# Substitutions in a minibinder against a GNAT family acetyltransferase

The target was a GNAT family acetyltransferase from Eubacteriales, possibly a single domain of it.

Target sequence: MIDLSGIVGIPLLKKSRFTGSDNHMCFMLEKRSEEEVTRLAAVVWPGSYCYDATPEEKKTTELFEFSEDGLKQAVVWMNEQSKLEINQKIC

Starting binder, 91 residues: SRMLVLRLIEELKKNGVDVEIVGVGEMVALRAKRPKKSSVRRIEETAHDLGLQAYVLEFLDEDPYYTPFRVFIRPKDGPYIAVIDLPIPNN

Modelled complex:
């Protein structure tokens, strides 16, 4: 189970991107700003390759508010995604 | 948990990632000496071999000489036990 409590919050995500895995699912969190709107992107994909090396068609992205509440929702969403068979398949 | 951190430090050294203790609090704070791009993956692999989870922050700083990385370490379903700072030189 993914748990970021006490180590990652919005202040860090303003200046960094965060990656990890839950079993075979990889994930990434980053700030995305477009047209003066800032969002938190959560991206998940199956397999062993890093974000930059993974084809876009294997990635699933969901956007959340760039806030502590949005971060909590992103972690819940990523944990739900981690239960899906497609995200636990070895590529 | 202190035994796990000491074991982690020893295994990291065997795998070519030399670290020093720079603080002790709720987690042990470590700093990698002369890290390179491969050091982050070596930390992830070493942690995994010890039954630990590793989460990676990549700081998107404007420092012209270094890209800072920070790795958080925890046992599965346990509290975070170590944080490792890696100031990786830009090539």
């Amino acid at each position: 189970m993914i748990d970021l409590s006490g180590i990652v919050g919005i202040p860090l995500l303003k200046k960094s991107r965060f990656t990890g895995s839950d079993n075979h699912m990889c994930f990434m969190l980053e700030k995305r700003s477009e047209e003066e709107v800032t969002r938190l992107a959560a991206v998940v994909w199956p397999g062993s390759y890093c974000y930059d090396a993974t084809p876009e068609e294997k990635k699933t992205t969901e956007l959340f508010e760039f806030s502590e509440d949005g971060l909590k929702q992103a972690v819940v969403w990523m944990n739900e995604q981690s239960k899906l068979e497609i995200n636990q398949k070895i590529c | 948990s202190r035994m796990l951190v000491l074991r982690l430090i020893e295994e990291l050294k065997k795998n070519g990632v030399d670290v020093e203790i720079v603080g002790v609090g709720e987690m042990v704070a470590l700093r990698a000496k002369r890290p390179k791009k491969s050091s982050v993956r070596r930390i992830e692999e070493t942690a995994h071999d010890l039954g630990l989870q590793a989460y990676v922050l990549e700081f998107l700083d404007e420092d012209p000489y270094y890209t800072p990385f920070r790795v958080f370490i925890r046992p599965k379903d346990g509290p975070y036990i170590a944080v490792i700072d890696l100031p990786i030189p830009n090539n």

The binder laid its third strand alongside a target strand, with V56, E58 and the following loop residue L60 making backbone hydrogen bonds to target T19, R17 and K15, respectively. Binder Y55 and L57 rested on target F18, F59 on target L12 and S16, and F72 and Y80 on target I7. All structures and binding changes described here were computed, not measured.

## Y55F and L57F

Substituting Y55F and L57F gave a predicted loss. Both original strand residues had touched target F18, with Y55 also reaching F27. The mutant could not be placed reliably, so either the missing hydroxyl or the added bulk might have been responsible.

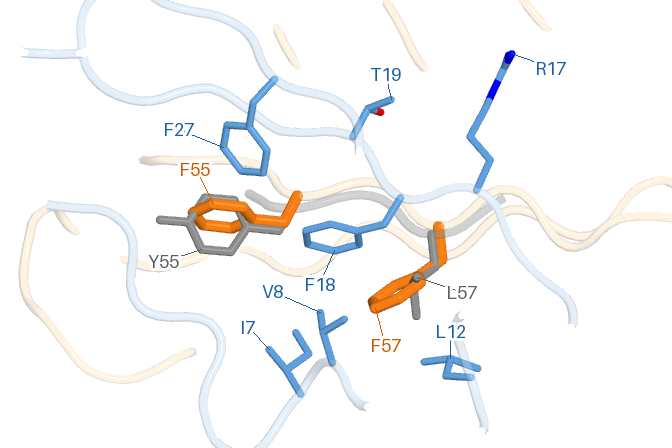
Y55F and L57F near target V8, F18 and F27, with old side chains gray, new ones orange and target residues blue. In every panel, a dashed line is a polar contact in that particular model; a bond that most other predictions lack is treated as absent in the text.

## Y55R and R74N

Predicted affinity was far lower with Y55R and R74N, and the binding position became uncertain. R74, on the fourth strand, had only grazed target M1 and D3. The likelier cost was replacing the ring of Y55 with a charged chain beside two target phenylalanines, although this was not isolated.

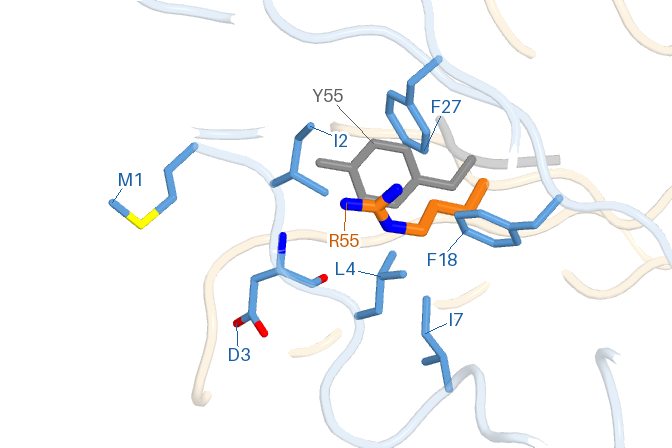
Y55R, overlaid on the earlier pose, near target F18 and F27.

## L4K and P87A

L4K and P87A brought a predicted gain, and this mutant became the running best. Neither site, in the binder's first helix and fifth strand, touched the target consistently before or after. Their contacts did not explain the improvement.

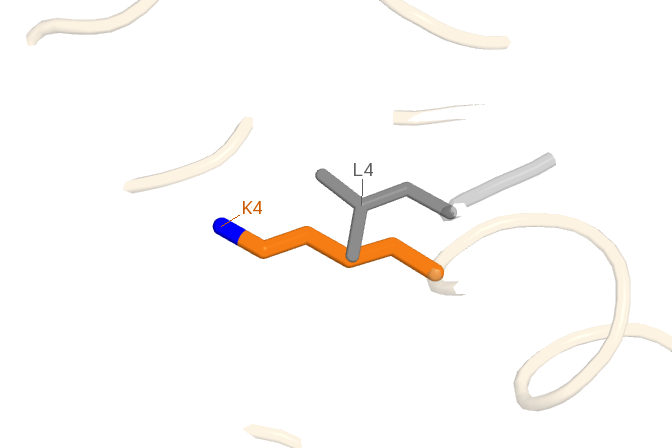
L4K, with no target residue close enough to draw.

## L57F, E58Q, E62D and F72W

A large predicted loss followed L57F, E58Q, E62D and F72W, with no dependable pose. Glutamine lacked the charge for E58's salt bridge to target R17. Larger side chains may also have crowded target V8 and F18 at position 57, and target I7 at position 72. Loop residue E62 had merely brushed target K15.

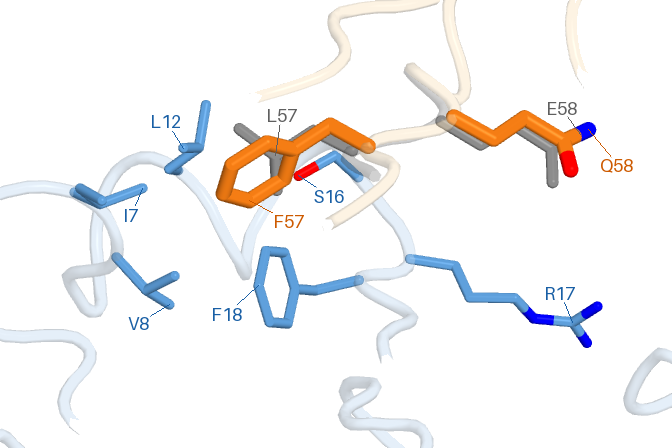
L57F and E58Q near target V8, R17 and F18.

## V56R, F59Y, E62D and D77Y

Combining V56R, F59Y, E62D and D77Y sharply lowered predicted affinity. R56 kept the backbone bond to target T19 and added packing there, but Y59 only skimmed target L12, K15 and S16, where phenylalanine had sat snugly. Loop positions 62 and 77 lost contact, the latter giving up a hydrogen bond to the backbone of target M1. These losses probably outweighed the new packing.

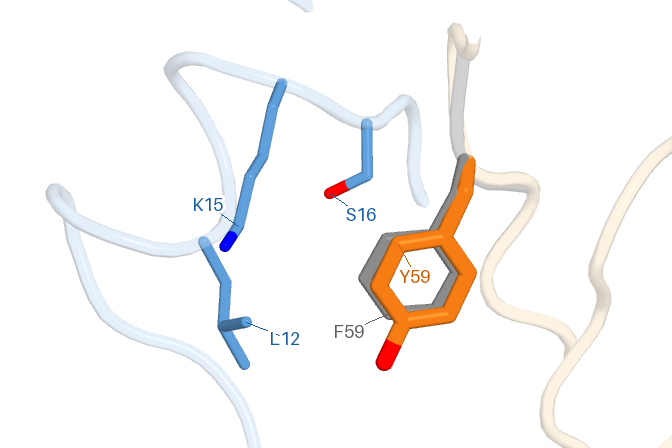
F59Y beside target L12, K15 and S16.

## L57Q and E62S

The L57Q and E62S mutant had lower predicted affinity. Q57 still touched target F18 and hydrogen-bonded to target S16, but left V8, while S62 lost its slight contact. Binder F59 slipped off target L12, and R74 switched from target M1 to D3. A polar amide may have suited the largely nonpolar surroundings of position 57 poorly.

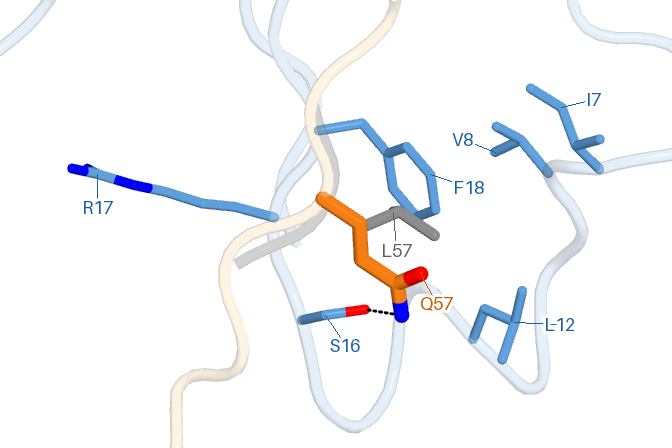
L57Q near target V8, S16 and F18.

## E26P, D49S, P75V and I88V

E26P, D49S, P75V and I88V produced a large predicted gain, and all four entered the running best. None of these loop, helix or strand sites made steady target contact in either form. The only new interaction put binder D77 near the like-charged target D22, hardly an explanation. An indirect effect on the binder's fold or charge was possible.

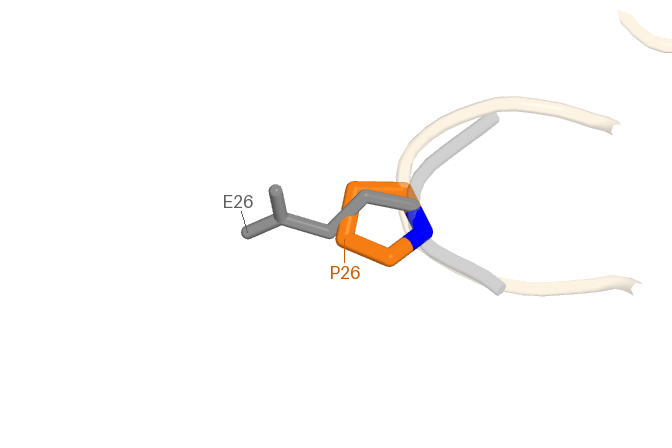
E26P, with no target residue within drawing range.

## F59L and L60Q

With F59L and L60Q, predicted affinity fell steeply. L59 lost target L12 and scarcely reached K15 and S16. Q60 preserved the backbone bond to target K15 but no longer packed on S16. The result suggested that strand pairing needed side-chain packing around it.

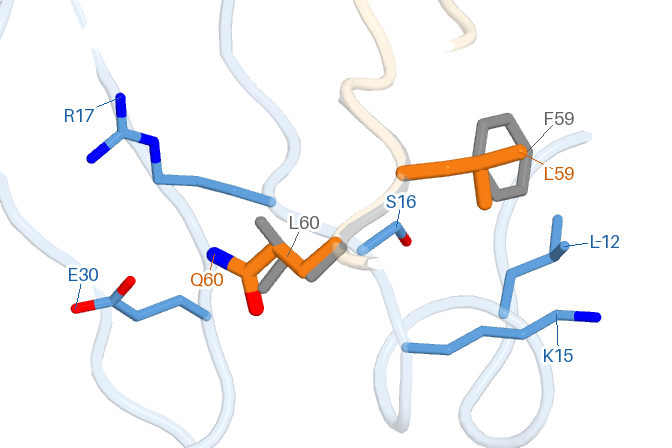
F59L and L60Q near target L12, K15 and S16.

## Y55Q, L57I, L60Y and D77L

Introducing Y55Q, L57I, L60Y and D77L caused a large predicted loss and left the pose unresolved. The substitutions removed the ring lying against target L4, F18 and F27, reshaped two packing side chains, and eliminated the carboxylate bonded to target M1. No single cause could be assigned.

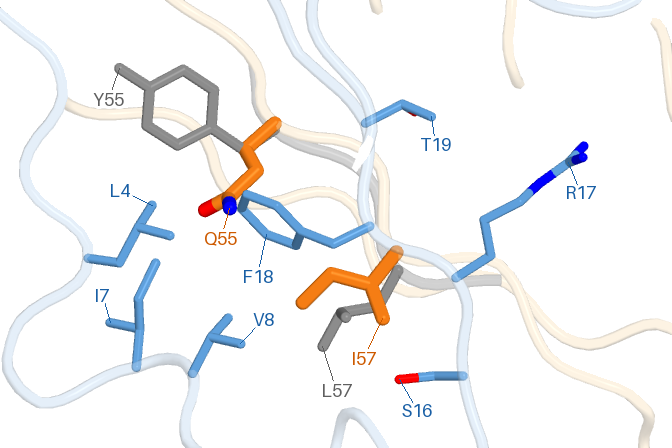
Y55Q and L57I, overlaid on the earlier pose, near target L4, V8 and F18.

## D61V and Y80H

D61V with Y80H left predicted affinity much lower. Loop position 61 made no steady contact either way. H80 still packed on target I7 but lost the hydrogen bond to the backbone of target D3, plausibly because histidine could not reach as far as tyrosine's hydroxyl.

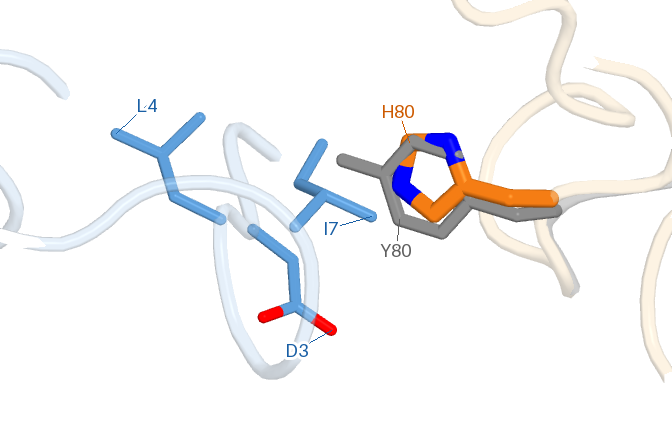
Y80H beside target D3, L4 and I7.

## Q53F and F72M

The pair Q53F and F72M gave a large predicted loss. Strand position 53 remained at the fringe of target S21 and D22. M72 kept target I7 and added F18, while binder L57 lost target V8. The contacts did not clearly account for so large a drop.

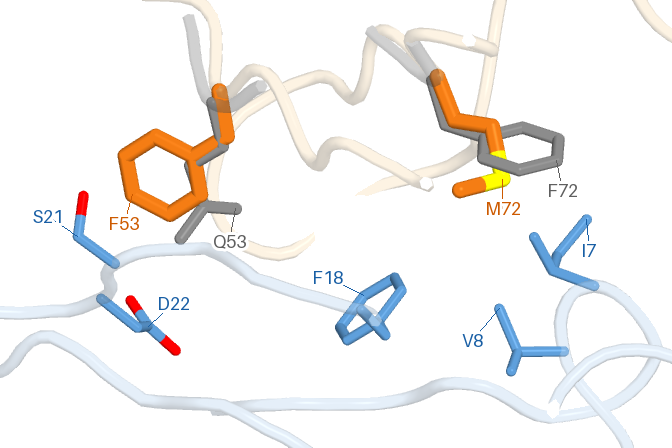
Q53F and F72M near target I7, F18, S21 and D22.

## Q53N, E58F, F72M and Y80F

Predicted affinity dropped heavily under Q53N, E58F, F72M and Y80F, and no trustworthy pose emerged. Phenylalanine could supply neither E58's charge for target R17 nor Y80's hydroxyl for target D3. Either absence might have mattered, as might the other two substitutions.

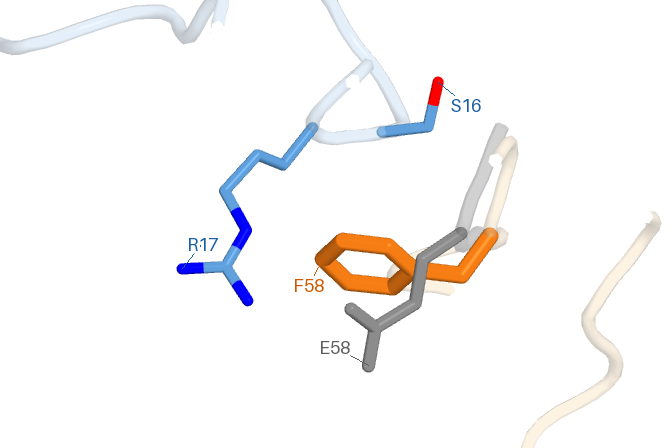
E58F beside target S16 and R17.

## V56S and Y80R

V56S and Y80R led to a large predicted loss. S56 retained the backbone bond to target T19, but R80 lost the bond to target D3 and only grazed G6 and I7. Binder F72 also left target I7, suggesting that the tyrosine had helped organize this patch.

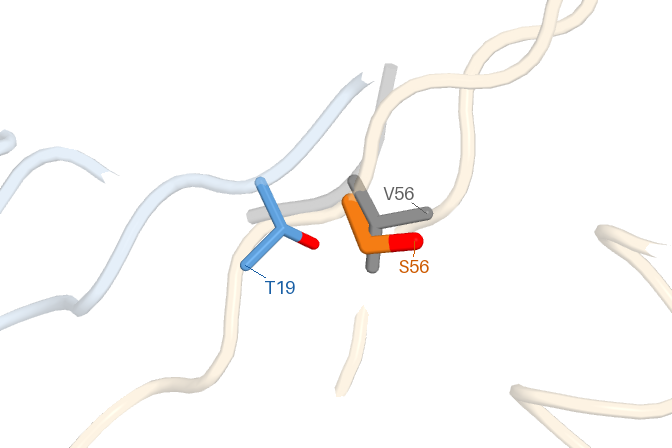
V56S beside target T19.

## F59L, D61E, F72Y and D77Q

For F59L, D61E, F72Y and D77Q, predicted affinity was far lower. Leucine again made only glancing contacts at position 59, and Q77 lost the bond to target M1. Y72 stayed on target I7 and E61 brushed K15. New hydrogen bonds elsewhere, to target T19 and D22, apparently did not compensate.

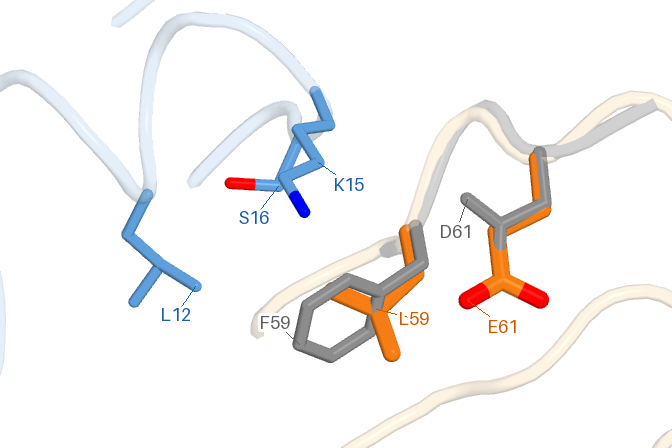
F59L and D61E near target L12, K15 and S16.

## F59Y and Y80E

A large predicted loss accompanied F59Y and Y80E. Y59 held target S16 but lost L12 and K15, perhaps because its hydroxyl fitted poorly there. E80 touched target I7 without bonding to D3, whose negative charge may have disfavored a neighboring glutamate.

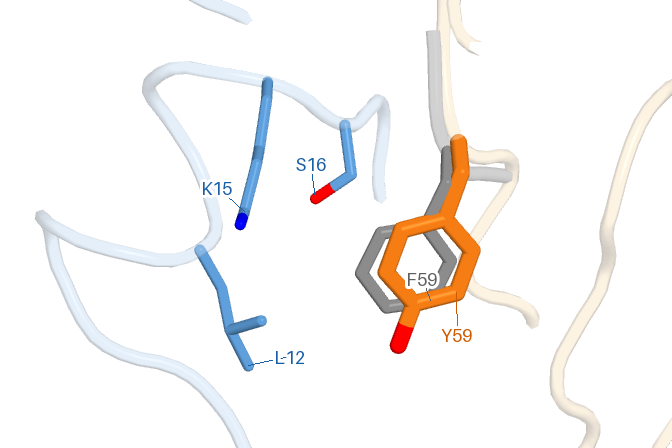
F59Y near target L12, K15 and S16.

## E45K and L57A

E45K and L57A raised predicted affinity, and the mutant became the running best. Position 45, in the second helix, made no steady target contact before or after. A57 kept target F18 and exchanged V8 for L12, while binder F72 gained F18. The small side chain may have let its neighbors settle closer, although the charge reversal could also have contributed.

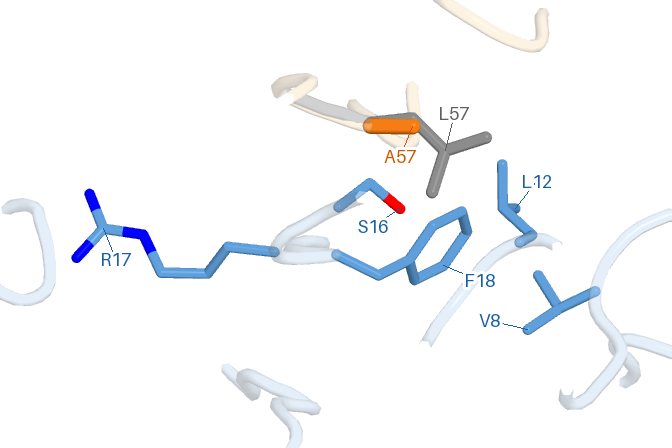
L57A near target V8, L12 and F18.

## The final design and what the target wants

The best design overall carried L4K, E26P, E45K, D49S, L57A, P75V, P87A and I88V. Its predicted affinity was far above the start's, and its interface was modelled with confidence.

Final sequence: SRMKVLRLIEELKKNGVDVEIVGVGPMVALRAKRPKKSSVRRIEKTAHSLGLQAYVAEFLDEDPYYTPFRVFIRVKDGPYIAVIDLAVPNN

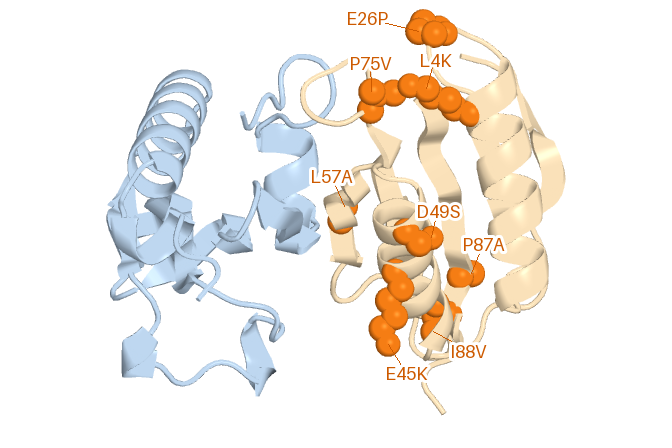
The final complex, target pale blue and binder pale orange, with side chains that differ from the start as orange spheres.

The predictions favored a strand paired through binder positions 56, 58 and 60, with glutamate at 58 facing target R17. Around it, they favored Y55 against target F18 and F27, F59 against target L12, K15 and S16, L60 on target S16, and F72 across target I7 and F18. Y80 supplied both packing on target I7 and a bond to the D3 backbone, while R74 and D77 held the backbone of target M1. Position 57 did best with alanine, and mutants carrying phenylalanine, isoleucine or glutamine there fared worse.

Because substitutions always came in groups, these preferences remain inferences. The predictions argued against replacing the aromatics at 55, 59, 72 and 80, even conservatively, against removing the charge at 58, and against adding bulk or polarity at 57. Apart from L57A, every retained substitution lay at a site without steady target contact.